The target was ArsD, a metallochaperone that delivers arsenite to an efflux pump, from an unclassified Fusobacterium.

Target sequence: MKKISIFEPPLSNATGGCGVIVNPELLRITGIISALRNKGIEAERYNYVIDFKKFEENSIVKDFIEKNGVEKLPLVLVEDKIVKAGGYPTKEEILEWLGVSEEF

Its site combined a largely nonpolar patch, including P10, Y48, V49, I50, F52, I65 and V70, with the charged helical residues K53, E56, K62 and E66. The binder was an antibody Fv, numbered here sequentially along each chain.

Starting sequences: VH: EVQLVQSGGGLVKPGGSLRLSCAASGITFSGRSMSWVRQAPGKGLEWVSVILFTGYTFYADSVKGRFTISRDNSKNTLYLQMNSLRAEDTAVYYCARQKLSKKSDDSRDYWGQGTLVTVSS VL: DIQMTQSPSSLSASVGDRVTITCRASQSVGDDVNWYQQKPGKAPKLLIYAADNLESGVPSRFSGSGSETEFTLTISSLHPDDFATYYCQQDRYPPNWTFGQGTKVEIK

A model of the two together, with the target as the first chain:
Amino acid sequence: MKKISIFEPPLSNATGGCGVIVNPELLRITGIISALRNKGIEAERYNYVIDFKKFEENSIVKDFIEKNGVEKLPLVLVEDKIVKAGGYPTKEEILEWLGVSEEF
Amino acid sequence: EVQLVQSGGGLVKPGGSLRLSCAASGITFSGRSMSWVRQAPGKGLEWVSVILFTGYTFYADSVKGRFTISRDNSKNTLYLQMNSLRAEDTAVYYCARQKLSKKSDDSRDYWGQGTLVTVSS
Amino acid sequence: DIQMTQSPSSLSASVGDRVTITCRASQSVGDDVNWYQQKPGKAPKLLIYAADNLESGVPSRFSGSGSETEFTLTISSLHPDDFATYYCQQDRYPPNWTFGQGTKVEIK
């Protein structure tokens, strides 16, 4: 079973401060990640600030950010390969990359 | 040989300014987070500031608004600009490239030799 | 802010003694705790990272354990070179990478 990881930009303008702002894209990806985990698939999301250690330890992510800037996040990796940059994946993309039968 | 060589300390009056430097040889700062940690005479270690490899900066409450961490990757050098210095800022200041993860290839912990800053009338 | 409270503040021990130092975090920090050794006039030296991982080149008599809020540094048999001050540090969340107040290990 393959691993998917999403390296996300700072969320300061979406939900990071006071006030309640719901970003539909973030709700959508939260649901997808939860569903993947319920199927026993290793799926992780890393926040740029809180999870900075995960960013710094990953040479692929570091090299990407140094070359392209943080403006090109989110960055999606499957088994240490970049599969998408600049946007969150769709459910269909994730299923295709992971080779998983649809059931969520 | 890996070294973090610090400079820029000294005696300064309250309200004054100093800029600390930390230059690396044998390793690179690019792609790494860097920290300043201080130790007042006879006291314990106090974290002061961090600059993440992406440029985000964080400060201890005691120095916010007065200190600015920065780096120049082309010179492999870390800086701490200290303004509006107070007597309680008197300390030895260490720069560090701290270990972050057990999974990192090149994640050894490196510290400078320390630079004394004395804030006194 | 996350506070790190070390116990004891100081201790006296003889060569060969087993030494245990504890560190309590005011909130859960997972396993994101480091242990440092510092000798007078020197920079801190990393001993243990991520709660229980021995840094390269550190003698195996040093070990770490714990998670969440309670952490322990153990020296199984004290050597003359181990008389120093020891600090725990949490590094889970910027901006509050805080150190414990330190534990001085002295010759009895």

All structures and effects on binding described here were predicted by a model, not measured in a laboratory. Each design was made from, and compared with, the best design so far.

The first design, heavy-chain R32K, left predicted binding unchanged. In CDR-H1, the arginine had formed a salt bridge with target E56, which the lysine hardly reached. Heavy-chain R97 took up a salt bridge to the same glutamate, perhaps compensating. The substitution was not kept.

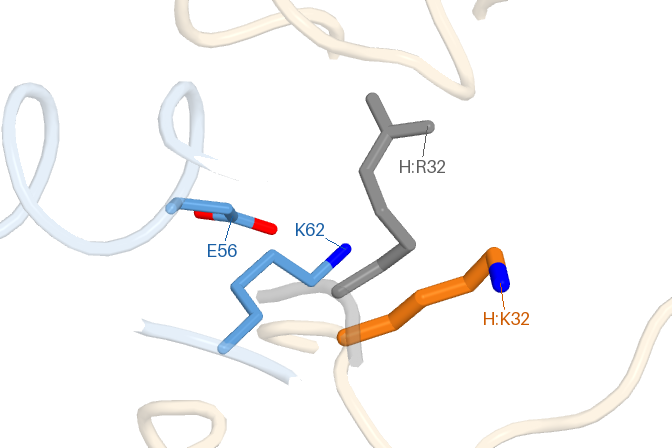
Heavy-chain R32K is shown with target E56 and K62, with the old side chain gray, the new one orange and target residues blue. Each close-up shows one of several predicted models, with close polar atoms joined by dashes; only those that persist from model to model count as bonds in the text.

Light-chain P94Q ranked lower than the starting design and was dropped. This CDR-L3 proline had rested against target F52. A flexible, polar glutamine may have suited that surface poorly, but the model gave no reliable pose against which to check this.

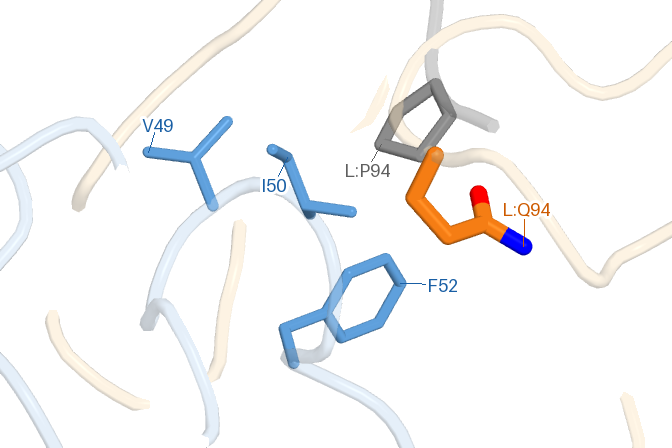
Light-chain P94Q is shown with target V49, I50 and F52.

Heavy-chain S33K, T54F and F58V together reduced predicted binding. S33 had hydrogen-bonded to target E56. In CDR-H2, T54 had hydrogen-bonded to target Y48 and packed against Y48, I65 and V70, while heavy-chain F58 had covered target V49. The new complex could not be placed with confidence, so no single substitution could be blamed, and none was kept.

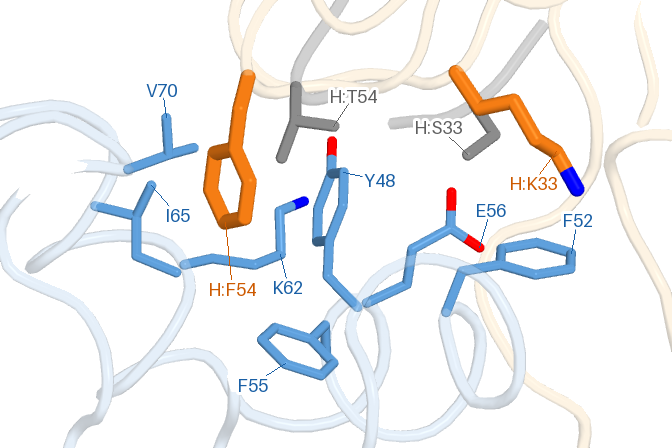
Heavy-chain T54F and S33K are shown with target Y48, F52, F55, E56, K62, I65 and V70.

With heavy-chain R32Y, computed binding stayed about level. The tyrosine gave up the salt bridge and only grazed target E56 and K62, and heavy-chain Y56 lost its contact with target P10. The arginine seemed dispensable in this setting, but with nothing gained it remained.

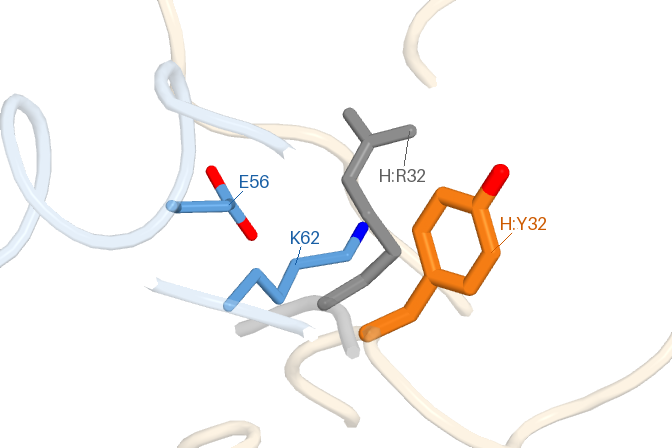
Heavy-chain R32Y is shown with target E56 and K62.

Heavy-chain S33D scored below the starting design and was set aside. It replaced a serine that had hydrogen-bonded to target E56 with a negatively charged side chain. Repulsion was a plausible cause in this background, although the resulting pose was too uncertain to interpret.

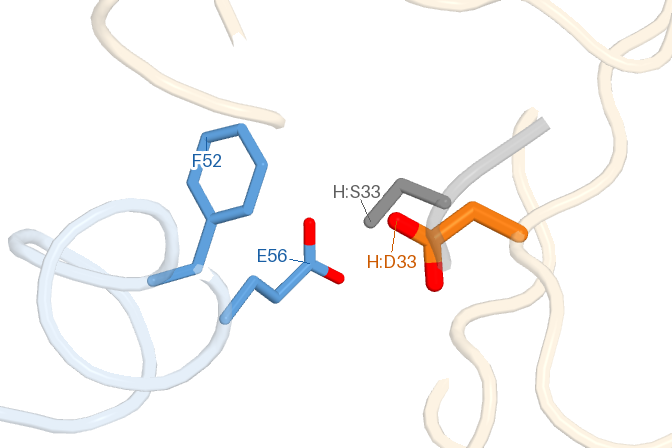
Heavy-chain S33D is shown with target F52 and E56.

Heavy-chain T54V greatly improved predicted binding and became the best design so far. Valine resembles threonine in shape, with a methyl in place of the hydroxyl. The side-chain hydrogen bond to target Y48 and the packing against I65 disappeared, but valine still lay against Y48 and V70, and the backbone at heavy-chain positions 53 and 54 now hydrogen-bonded to target Y48. Contacts in CDR-H3 shifted too. A likely reading was that this nonpolar patch disfavored a hydroxyl when the backbone could satisfy the tyrosine instead.

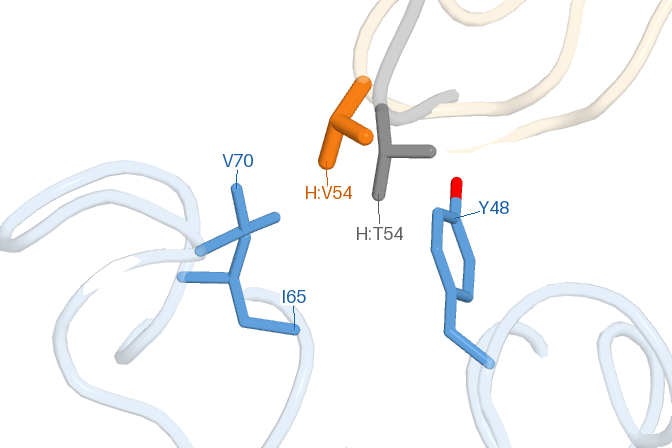
Heavy-chain T54V is shown with target Y48, I65 and V70.

On this new background, computed binding went down with light-chain P94A. The proline had by now settled against target V49, whereas the smaller alanine made only glancing contact with V49 and F52. Lost packing or a looser loop could have explained the decline, and the proline stayed.

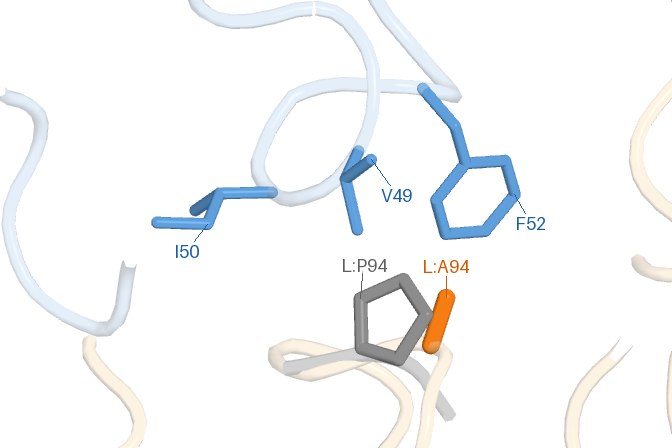
Light-chain P94A is shown with target V49, I50 and F52.

A design combining heavy-chain F53L and F58L with light-chain R92Y ranked far lower and was discarded. Heavy-chain F53 had spread across target Y48, E56, K62, I65 and E66; leucine kept the backbone hydrogen bond but lost the packing against Y48 and E66. Heavy-chain L58 scarcely reached target V49, and light-chain position 92 only brushed target I50 with either residue. The contacts suggested that losing the two broad rings was costly, though neither substitution was tested alone.

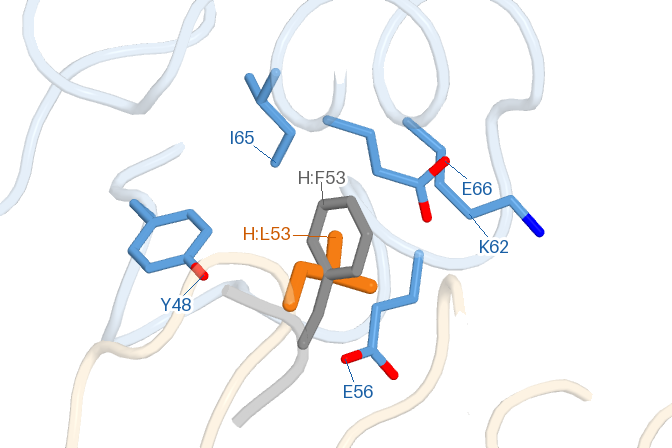
Heavy-chain F53L is shown with target Y48, E56, K62, I65 and E66.

Heavy-chain R32K, now made alongside V54, reduced predicted binding and was not kept. The salt bridge to target E56 was again lost, this time without a replacement. Heavy-chain L52 and F53 also lost their contacts with target Y48, and new contacts elsewhere apparently did not make up for this. The same substitution thus had different effects in two backgrounds.

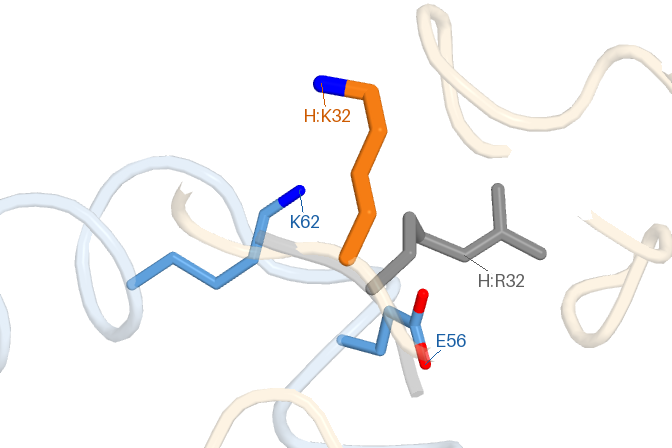
Heavy-chain R32K is shown beside target E56 and K62.

Computed binding went down sharply with heavy-chain L100F and S101Y plus light-chain R92L. In CDR-H3, L100 had lain against target K53, E56 and E57, whereas phenylalanine lay against F52 and K53. Heavy-chain Y101 packed against target E56 and E57, but the backbone hydrogen bonds to E57 from heavy-chain positions 101 and 102 were gone. Light-chain L92 made only faint contacts. The bulkier rings may have displaced CDR-H3, and all three substitutions were dropped.

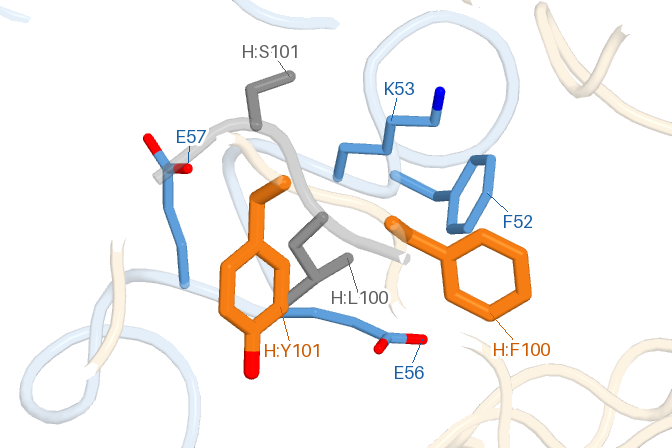
Heavy-chain L100F and S101Y are shown with target F52, K53, E56 and E57.

Heavy-chain S33D with light-chain P94A and P95D scored above the best design so far, and all three were carried forward. Light-chain A94 formed a backbone-to-backbone hydrogen bond with target V49 and packed against V49 and F52. Light-chain D95 also reached target V49, where the proline had made no lasting contact. Proline lacks a backbone NH and restricts the chain, so removing both may have let the loop settle differently.

Heavy-chain D33 lost the serine's hydrogen bonds and sat near the like charge of target E56, while heavy-chain K102 replaced R32 as that glutamate's salt-bridge partner, possibly easing the repulsion. S33D and P94A had each ranked lower alone, and P95D was never isolated, so the gain could be credited only to the combination.

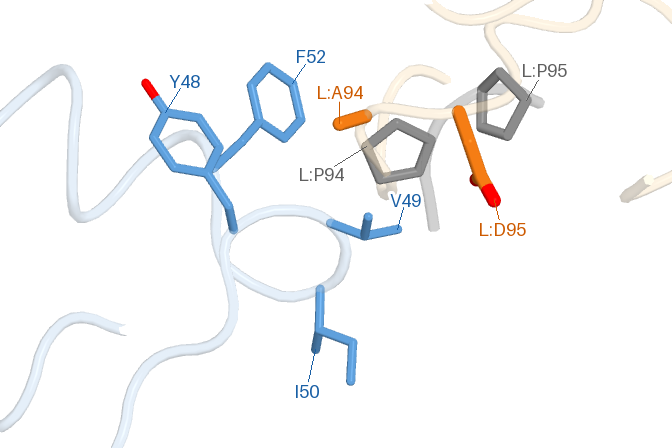
Light-chain P94A and P95D are shown with target Y48, V49, I50 and F52.

Heavy-chain V54A improved predicted binding and became the best design so far. Valine had contacted target Y48, I65 and V70, while alanine retained only Y48, so the contacts did not explain the gain. A preference for a small nonpolar residue would fit the order of alanine over valine over threonine, as well as the lower rank of the design containing phenylalanine here.

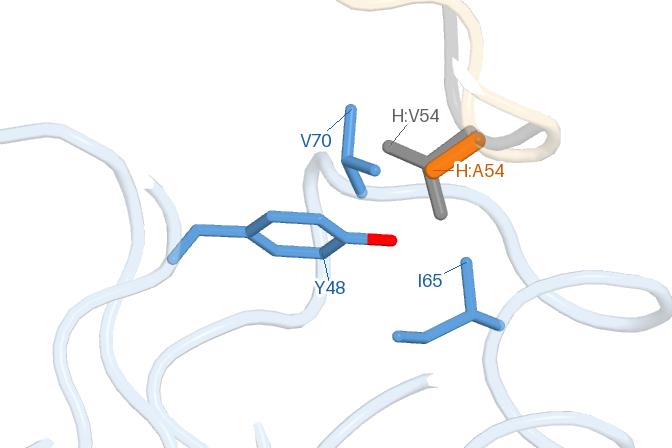
Heavy-chain V54A is shown with target Y48, I65 and V70.

Light-chain D91F ranked about the same and was not adopted. The aspartate had held target K53 through a salt bridge and a backbone hydrogen bond, whereas phenylalanine merely skimmed F52 and K53. New hydrogen bonds from heavy-chain L100 to target K53 and from heavy-chain S101 to target E57 may have offset the loss.

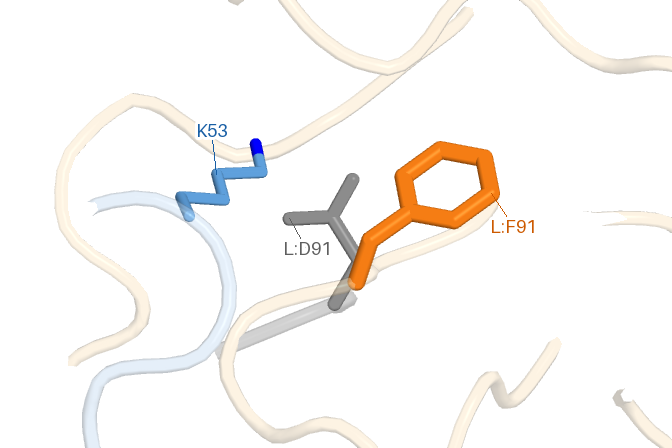
Light-chain D91F is shown with target K53.

Heavy-chain L52P, S104D and S107N left predicted binding essentially unchanged and were not kept. Proline packed against target Y48 as leucine had, and the two CDR-H3 positions had no persistent target contact before or after. Contacts gained elsewhere, including heavy-chain F53 against target Y48, brought no evident benefit.

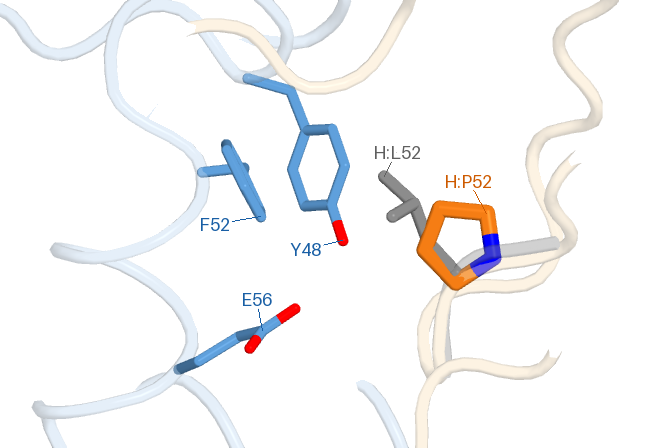
Heavy-chain L52P is shown with target Y48, F52 and E56.

Heavy-chain F53W and Y56W with light-chain D95Y scored far below the best design so far and were discarded. Heavy-chain W53 kept the earlier packing and added hydrogen bonds to target Y48 and E56. Heavy-chain W56 still covered target P10, Y48 and V70, and light-chain Y95 still met target V49. Light-chain R92 lost its hydrogen bond to the backbone of target I50, but otherwise the contacts did little to explain so large a fall.

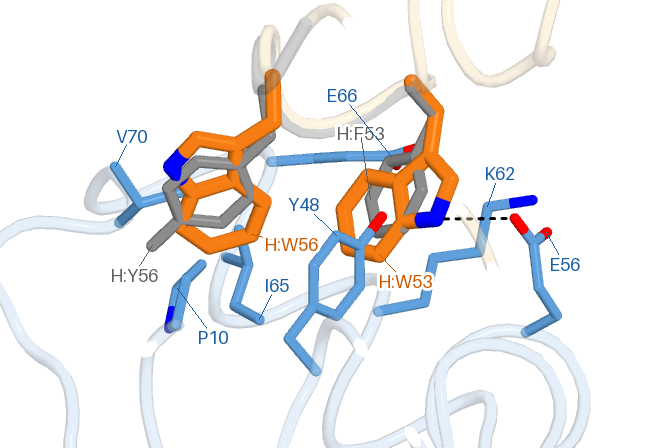
Heavy-chain F53W and Y56W are shown with target P10, Y48, E56, K62, I65, E66 and V70.

The best design overall carried heavy-chain S33D and T54A with light-chain P94A and P95D. It ranked far higher than the start, and its interface was predicted with confidence.

Final sequences: VH: EVQLVQSGGGLVKPGGSLRLSCAASGITFSGRDMSWVRQAPGKGLEWVSVILFAGYTFYADSVKGRFTISRDNSKNTLYLQMNSLRAEDTAVYYCARQKLSKKSDDSRDYWGQGTLVTVSS VL: DIQMTQSPSSLSASVGDRVTITCRASQSVGDDVNWYQQKPGKAPKLLIYAADNLESGVPSRFSGSGSETEFTLTISSLHPDDFATYYCQQDRYADNWTFGQGTKVEIK

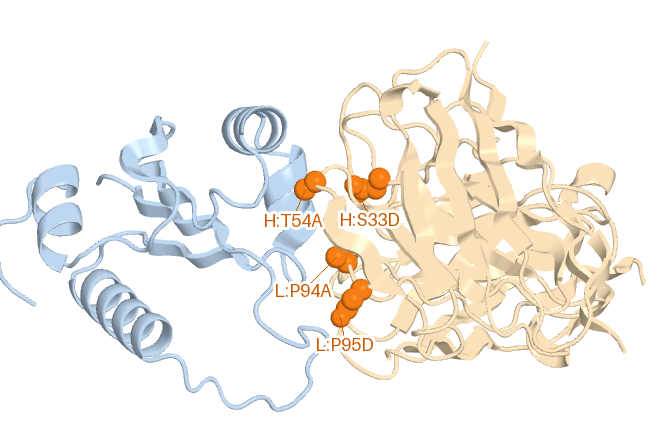
The whole final complex is shown with the target pale blue, the binder pale orange and side chains that differ from the start as orange spheres.

Against this target, the predictions favored a closely fitted, largely nonpolar CDR-H2. That meant a small residue, preferably alanine, at heavy-chain 54 beside target Y48, with aromatics around it: heavy-chain F53 across target E56, K62, I65 and E66, heavy-chain Y56 over target P10, Y48 and V70, and heavy-chain F58 on target V49. They also favored light-chain A94 and D95 against target V49, introduced together with heavy-chain D33, while light-chain W97 and heavy-chain L100 supplied nonpolar packing against target F52. Opposite charges completed the interface, with heavy-chain K102 pairing with target E56 and light-chain D32 and D91 with target K53, although D91 was replaceable.

The predictions disfavored heavy-chain S33D alone and the lone replacements tried at light-chain P94. They also disfavored combinations that shrank or enlarged the CDR-H2 aromatics or put rings at heavy-chain 100 and 101, though the share of each substitution in those losses remained unresolved.